# Mutating a minibinder against a putative restriction endonuclease domain protein

The target is a putative restriction endonuclease domain-containing protein from a Hyphomonadaceae bacterium.

Target: MPAMDAALAPEPISLPPAPRLYTADDIFFFLEAGLLDPEAKFELMDGEIVPMSPKGRHHEALREEFMSWLRQPWASVFNLTIEHTLRLDDGTLLEPDFLLYDHARRIADAPLTGVDIKLAIEVADTSWGYDTKAKAAKYAAFGIQEYWAVHAVRRIARVHRGPAASGWAETTNFKRGDTLTPLCAREATWRL

Starting binder: MKKKKESKKEEYKKLLKEALEYHAERTEIYYKNLDYDEEDKKDAEKYIKLNKEAIKKFKEFLDK

A model of the two together, with the target as the first chain:
């Protein structure tokens, strides 16, 4: 079942029954109780703990490119977070590499909503399938205004626009050498 | 009281290990059965392998 991908799925007959599904509150409890390694990277997706692998050299290099680009003057009218733990629903905690969000919003005052987030960027590698399917669907349902999945090795990107509970209204693929521009800043260009 | 807390902690460890094992199985089945082009398939094969390695480290942490 992946319930999120209803058009796909035969439920595989061989899958065992799902074990206990966890909430975000369960995760924080386990961290405080010493049952989850605070140094380990993981996300929570629909109640499942999703461990993350160490990042490779190309992944880190692309993150540095985006760090530089997102700190240019065009972005100064927005707020930026890096690896922020975003609670999308009771069973989903994701950690997008970059969030560019409404300048008027302060995280200390209240959690970000989807409409606050003008651009989310995930730098992908082996996780491309996860970043462009399960994560993309969750970001759309949350209401993130624009989502970029960018592959650090292959230098391809998928840009998602028009968020809704049912998914993204528009998805566009880009390849090496293409120029990307976010909706929130027409003058901002990034070369893939 | 102390014994009860230790028993509850061991129960949580067992449940977490079961959840992680399920996630590894579901991940492998899901990603092996998607209809990918060859480059996406190579990514998925590496992802499955790395996911299993990460799960092993989580389980080893629980056994400390």
């Amino acid at each position: 079942m992946p319930a999120m991908d209803a058009a796909l799925a035969p439920e595989p007959i061989s899958l065992p029954p799902a074990p206990r599904l966890y909430t975000a509150d369960d995760i924080f409890f386990f961290l405080e109780a010493g049952l989850l390694d605070p140094e380990a990277k993981f996300e929570l997706m629909d109640g499942e703990i999703v461990p993350m692998s160490p990042k490779g050299r190309h992944h880190e290099a692309l993150r540095e490119e985006f760090m530089s680009w997102l700190r240019q003057p065009w972005a100064s009218v927005f707020n930026l977070t890096i690896e922020h733990t975003l609670r999308l629903d009771d069973g989903t905690l994701l950690e997008p590499d970059f969030l560019l969000y409404d300048h008027a919003r302060r995280i200390a005052d209240a959690p970000l909503t989807g409409v606050d987030i003008k651009l989310a960027i995930e730098v992908a590698d082996t996780s491309w399938g996860y970043d462009t399917k399960a994560k993309a669907a969750k970001y759309a349902a949350f209401g993130i205004q624009e989502y970029w999945a960018v592959h650090a090795v292959r230098r391809i990107a998928r840009v998602h626009r028009g968020p809704a509970a049912s998914g993204w209204a528009e998805t566009t693929n880009f390849k090496r050498g293409d120029t990307l521009t976010p909706l929130c800043a027409r003058e901002a260009t990034w070369r893939l | 009281m102390k014994k009860k807390k230790e028993s509850k902690k061991e129960e949580y460890k067992k449940l977490l290990k079961e959840a992680l094992e399920y996630h590894a199985e579901r991940t492998e089945i899901y990603y092996k059965n998607l209809d990918y082009d060859e480059e996406d398939k190579k990514d998925a094969e590496k992802y499955i392998k790395l996911n299993k390695e990460a799960i092993k480290k989580f389980k080893e942490f629980l056994d400390k």

All structures and binding effects here are computed, not measured, and may be mistaken.

## Trial 1

Q: What happens with lysine in place of the binder's His23, glutamine in place of Tyr36 and leucine in place of Asp43? His23 hydrogen-bonds to target Glu48, Tyr36 grazes target Lys133, and Asp43 bonds with target His151 and Arg154.

A: The model finds binding much less likely and cannot place the binder confidently. Leucine cannot form aspartate's salt bridge, which may contribute.

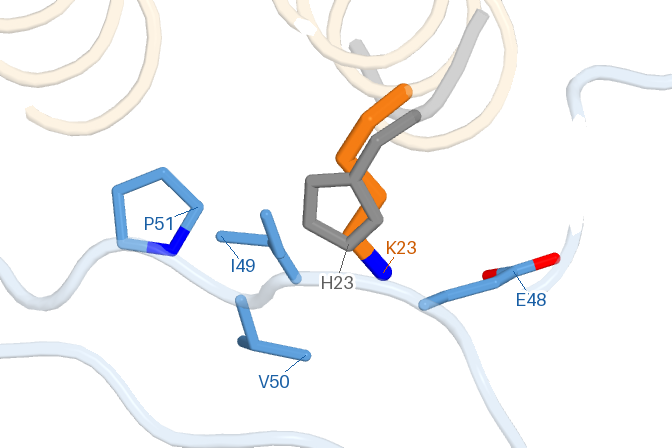
Lysine (orange) in place of His23 (gray), near target Glu48 and Val50 (blue). Dashes in these pictures mark polar contacts in a single prediction; the text goes by what most predictions agree on, which may be fewer bonds.

## Trial 2

Q: How does the binder fare with tryptophan in place of Ala19, glutamine in place of Ile29 and glutamate in place of Asp37? Ala19 brushes target Pro19, Arg20 and Tyr22, Ile29 meets target Leu15, and Asp37 grazes target Arg154.

A: Predicted binding becomes far less likely. No reliable arrangement emerges, perhaps because tryptophan is too bulky here.

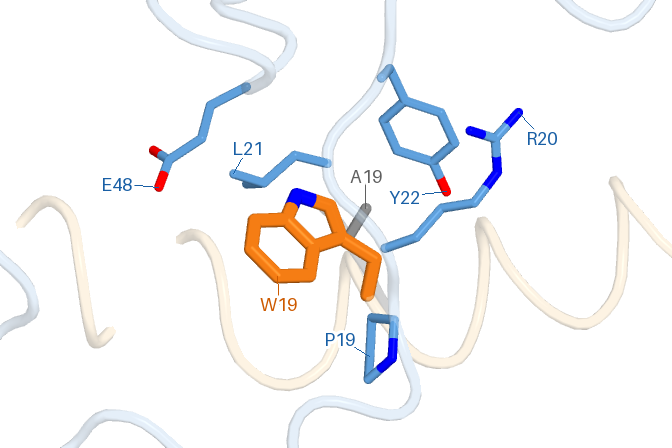
Tryptophan in place of Ala19, near target Pro19, Arg20 and Tyr22.

## Trial 3

Q: What about valine in place of the binder's Tyr22, phenylalanine in place of Arg26 and valine in place of Ala54? Tyr22 lies against target Pro16, Ala18 and Pro19, Arg26 pairs with target Glu48, and Ala54 touches target Pro51.

A: This version is much less likely to bind, by the model. Val54 adds contacts, but Val22 and Phe26 make no lasting ones. The lost salt bridge is a plausible cause.

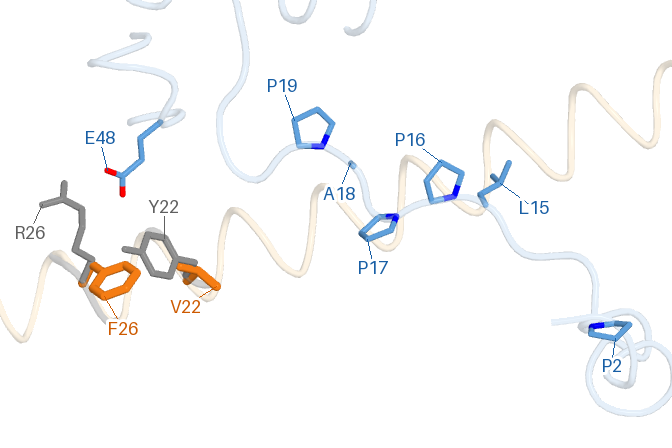
Valine in place of Tyr22 and phenylalanine in place of Arg26, near target Pro16 and Glu48.

## Trial 4

Q: What follows from glutamine in place of the binder's Leu15, serine in place of Asn33, asparagine in place of Leu50 and tyrosine in place of Phe61? Leu15 and Asn33 make little or no contact, Leu50 meets target Ser53 and Thr126, and Phe61 covers target Leu35 through Asp37.

A: The model rates binding more likely, and this becomes the current lead. Tyr61 keeps the ring's contacts and hydrogen-bonds to the backbone of target Gly34. That may help, though no mutation is isolated.

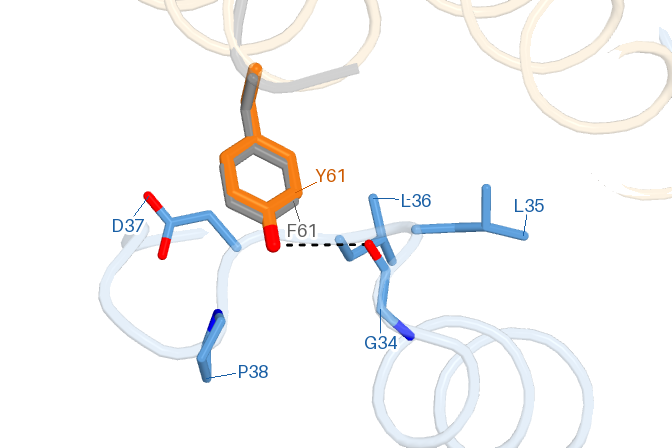
Tyrosine in place of Phe61, near target Gly34 through Asp37.

## Trial 5

Q: What comes of glutamine in place of the binder's Tyr12, tyrosine in place of Glu39 and methionine in place of Phe58? Tyr12 contacts target Phe29, Phe30 and Leu35, Glu39 meets target Arg154, and Phe58 touches target Leu36, Ala40, Phe42 and Pro51.

A: Binding is less likely, by the model. Gln12 loses both target phenylalanines, Met58 keeps only target Phe42, and Tyr39 shifts to target Trp128. Reduced hydrophobic packing may be responsible.

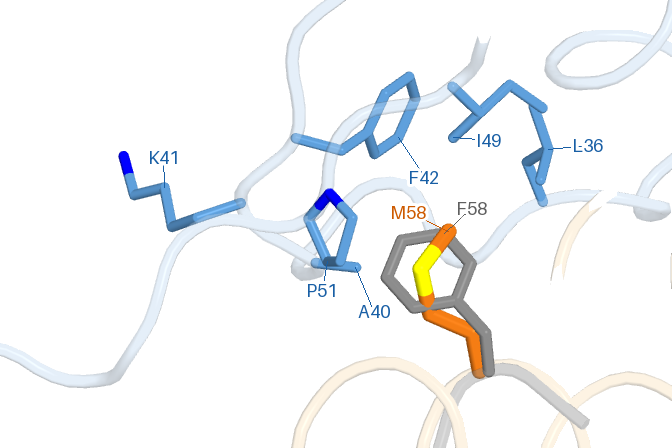
Methionine in place of Phe58, near target Leu36, Phe42 and Pro51.

## Trial 6

Q: What does histidine in place of the binder's Ala19 do? In the current lead, the alanine touches target Pro19 and Tyr22.

A: It makes binding more likely, by the model, and is carried forward. His19 keeps those contacts, reaches target Glu48 and Ile49, and hydrogen-bonds to the backbones of target Arg20 and Ile49. Its compact ring, with two nitrogens, seems suited to bridging these segments.

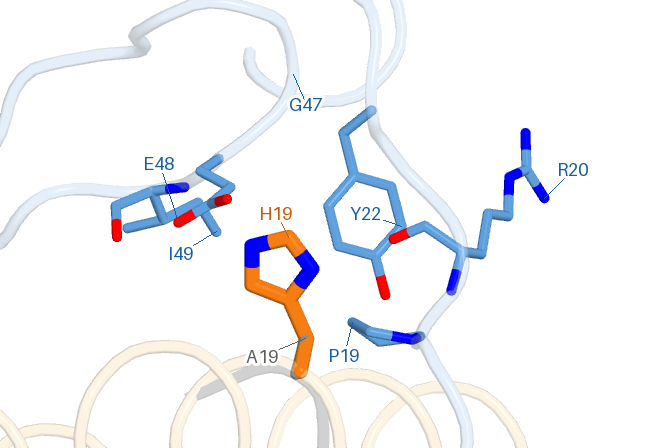
Histidine in place of Ala19, near target Arg20, Tyr22 and Ile49.

## Trial 7

Q: What happens with glycine in place of the binder's His23, asparagine in place of Glu39 and valine in place of Ile55? His23 contacts target Glu48 and Val50, Glu39 target Arg154, and Ile55 target Pro51.

A: The predicted chance of binding hardly moves, so the current lead stays. Gly23 loses the hydrogen bond, while Asn39 and Val55 keep their partners. The binder's Arg26 gains a bond to the backbone of target Pro16, possibly compensating.

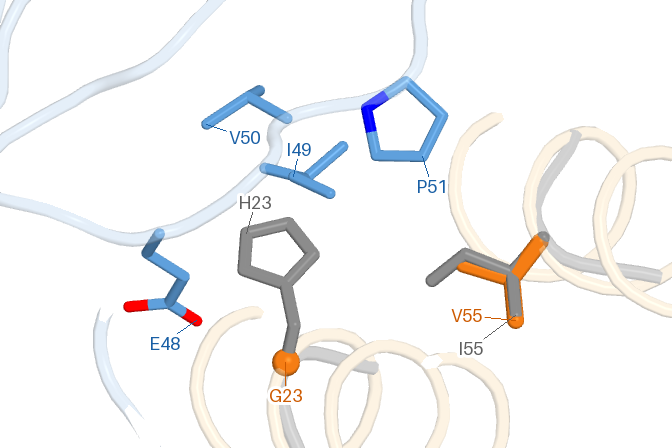
Glycine in place of His23 and valine in place of Ile55, near target Glu48 through Pro51.

## Trial 8

Q: How does the binder respond to glutamate in place of Lys13, which rests on target Leu35?

A: It is about as likely to bind, by the model, and the mutation is not kept. Glu13 touches the same leucine, suggesting that the side chain's carbon stem matters more than its charge.

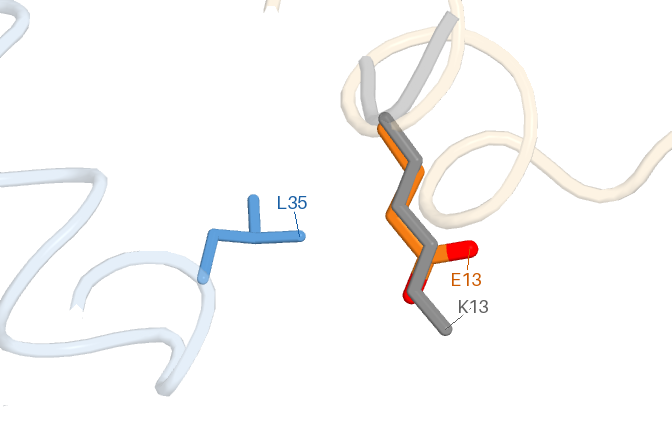
Glutamate in place of Lys13, beside target Leu35.

## Trial 9

Q: What about leucine in place of the binder's Tyr30, alanine in place of Asp37 and isoleucine in place of Tyr61? Tyr30 touches target Met4, Asp37 grazes target Arg154, and Tyr61 spans target Leu35 through Asp37.

A: The model judges binding far less likely. Leu30 moves to target Ile13, Ile61 retains only target Asp37, and the binder's Leu20 and Tyr31 lose contacts. Isoleucine may lack the breadth to cover this loop.

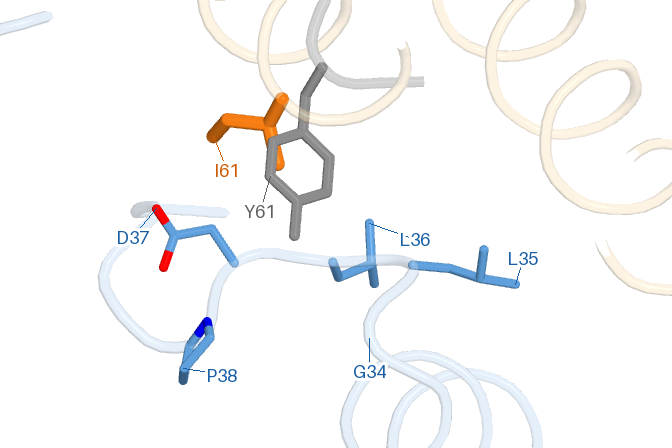
Isoleucine in place of Tyr61, near target Leu35 through Asp37.

## Trial 10

Q: What is the effect of glutamine in place of the binder's Tyr31, which lies against target Gly129 and Tyr130?

A: Binding becomes less likely, by the model. Gln31 finds no stable contact. Glycine leaves the target's helix backbone exposed, a surface that probably suits a flat ring better than a flexible amide.

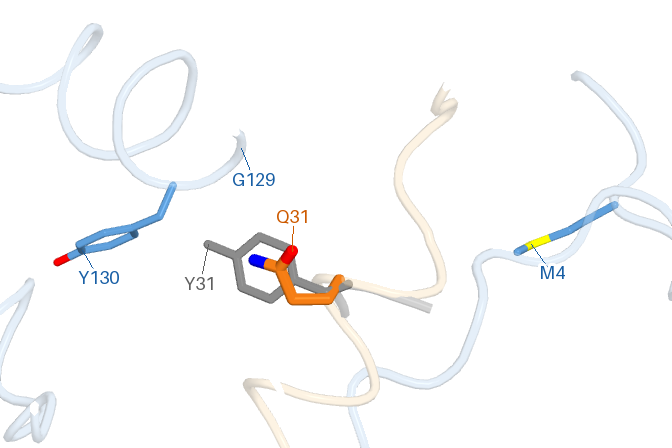
Glutamine in place of Tyr31, near target Gly129 and Tyr130.

## Trial 11

Q: What follows from valine in place of the binder's Gln15, tyrosine in place of His23, serine in place of Lys46 and histidine in place of Tyr61? Gln15 brushes target Arg20 and Tyr22, His23 bonds to target Glu48, Lys46 meets target Thr126, and Tyr61 covers target Leu35 through Asp37.

A: The result is much less likely to bind, by the model. Tyr23 packs without the hydrogen bond, His61 misses target Leu35, and the binder's Leu20 leaves target Ile49. The lost hydrophobic contacts may matter most.

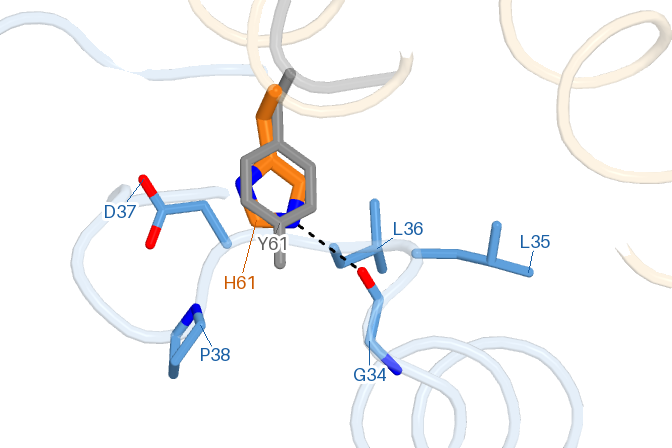
Histidine in place of Tyr61, near target Gly34 through Asp37.

## Trial 12

Q: How does the binder fare with methionine in place of Gln15, lysine in place of Glu25 and valine in place of Ala54? They currently touch target Arg20 (lightly), Pro16 and Pro51, respectively.

A: The model sees little difference, and the current lead stands. Met15 settles against target Arg20, Lys25 loosens from target Pro16, and Val54 adds target Met52 and Ser53. Extra contact need not improve the prediction.

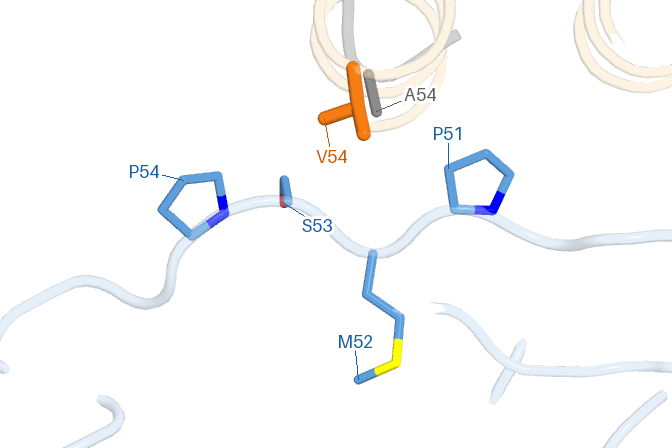
Valine in place of Ala54, near target Pro51 through Ser53.

## Trial 13

Q: What does tyrosine in place of the binder's Lys9 do? The lysine leans on target Leu35.

A: Predicted binding is about as likely as before, so the lysine stays. Tyr9 keeps that contact and hydrogen-bonds to the backbone of target Ala33. The new bond may merely replace one with water.

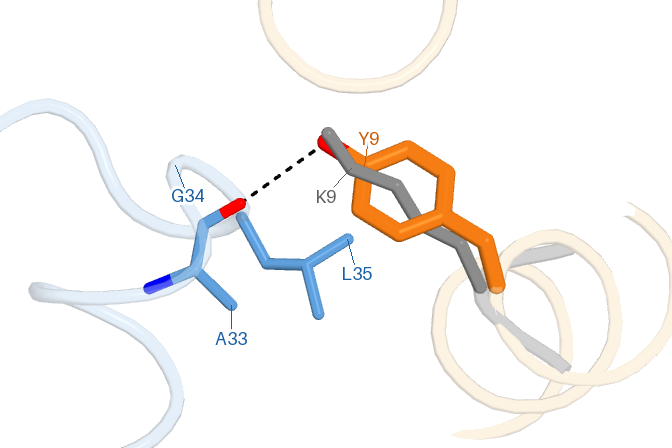
Tyrosine in place of Lys9, near target Ala33 and Leu35.

## Trial 14

Q: What comes of glutamate in place of the binder's Lys13, arginine in place of His19, glutamate in place of Asp40 and valine in place of Leu62? Lys13 and Leu62 touch target Leu35, His19 bridges target Arg20 and Ile49, and Asp40 pairs with target Arg154.

A: By the model, binding is far less likely, and the binder's placement is uncertain. Glu13 is tolerated alone, so suspicion falls on the others, especially arginine, which may be too long for histidine's site.

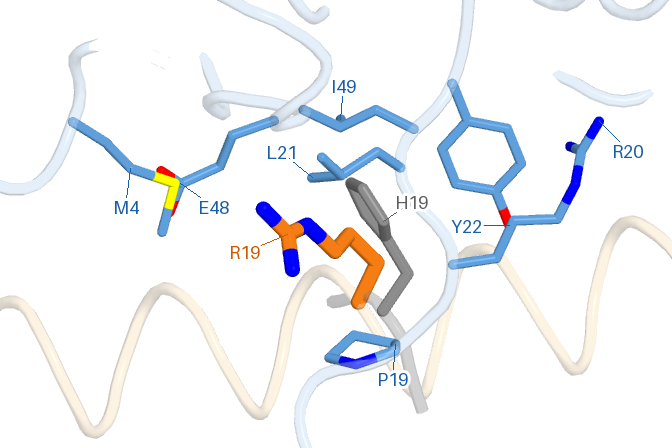
Arginine in place of His19, near target Arg20, Tyr22 and Ile49.

## Trial 15

Q: What happens with proline in place of the binder's Glu18, histidine in place of Glu25 and proline in place of Glu39? Glu18 grazes target Pro19, Glu25 meets target Pro16, and Glu39 meets target Arg154.

A: The binder is less likely to bind, by the model. His25 loses target Pro16, but contacts otherwise change little. Both prolines fall in helices, which they may destabilize.

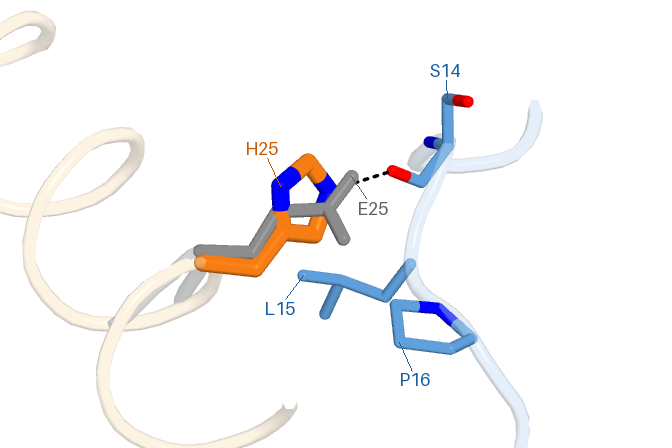
Histidine in place of Glu25, near target Leu15 and Pro16.

## Trial 16

Q: What about isoleucine in place of the binder's Tyr22, valine in place of Ile55 and leucine in place of Phe58? Tyr22 lies along target Pro16, Ala18 and Pro19. Ile55 and Phe58 share target Pro51, and Phe58 also reaches target Leu36, Ala40 and Phe42.

A: The model finds binding more likely, making this the current lead. Ile22 keeps only target Pro19, and Val55 and Leu58 only target Pro51. The binder's Arg26 now meets target Pro16 and Pro17 and bonds to the former's backbone. A similar gain in trial 7 brings no benefit, so the contacts leave this result unexplained.

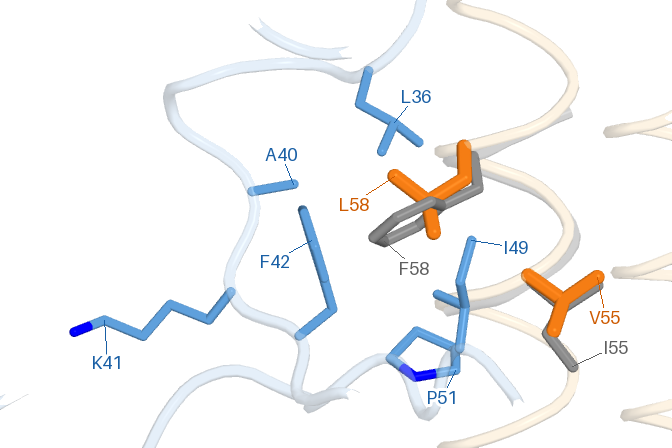
Leucine in place of Phe58 and valine in place of Ile55, near target Phe42 and Pro51.

## Trial 17

Q: What follows from phenylalanine in place of the binder's Leu16, serine in place of Asp40, histidine in place of Lys46 and proline in place of Leu62? Leu16 contacts target Tyr22 and Phe30, Asp40 target Arg154, Lys46 target Thr126, and Leu62 target Leu35.

A: Binding is much less likely, by the model. Phe16 trades target Tyr22 for Leu36 and Ile49, Ser40 loses the salt bridge, and Pro62 scarcely reaches target Leu35. Any of these could contribute.

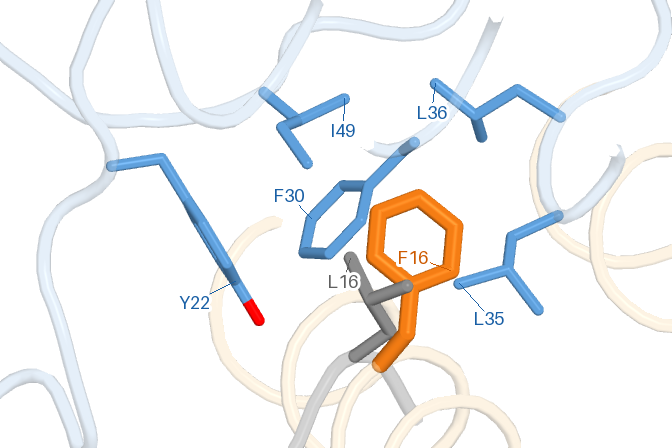
Phenylalanine in place of Leu16, near target Tyr22, Phe30 and Ile49.

## The resulting design

The best design comes from trial 16 and carries the mutations of trials 4, 6 and 16. By the model, it is far more likely to bind than the starting binder.

Final binder: MKKKKESKKEEYKKQLKEHLEIHAERTEIYYKSLDYDEEDKKDAEKYIKNNKEAVKKLKEYLDK

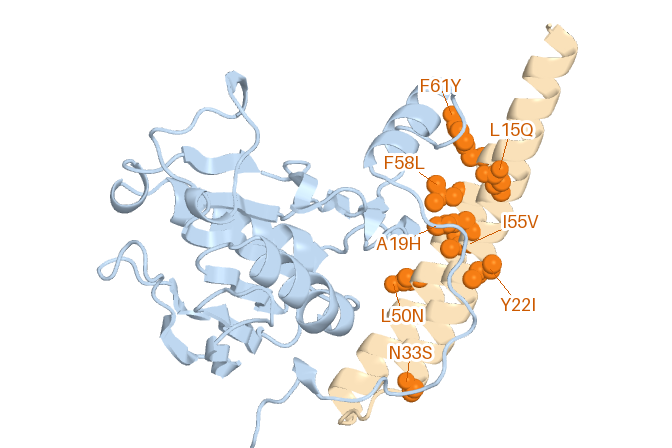
The final complex, with the target pale blue, the binder pale orange and the mutated side chains as orange spheres.

## What this target wants

The predictions favor two binder residues that are each tested alone: histidine at 19, bonding to the backbones of target Arg20 and Ile49, and tyrosine at 31, against target Gly129 and Tyr130.

Grouped mutations give weaker evidence for the rest. They favor hydrophobic packing by the binder's Tyr12, Leu16, Tyr61 and Leu62 around target Phe30 and Leu35, and by its Leu20 on target Ile49. They also favor salt bridges from binder Arg26 to target Glu48, and from binder Asp40 and Asp43 to target Arg154. Smaller hydrophobic side chains can serve at binder positions 22, 55 and 58, while 9 and 13 tolerate the substitutions tried alone.

The predictions argue against tryptophan or arginine at binder position 19, giving up the tyrosines at 12, 31 or 61, breaking the salt bridges, and putting proline in the helices.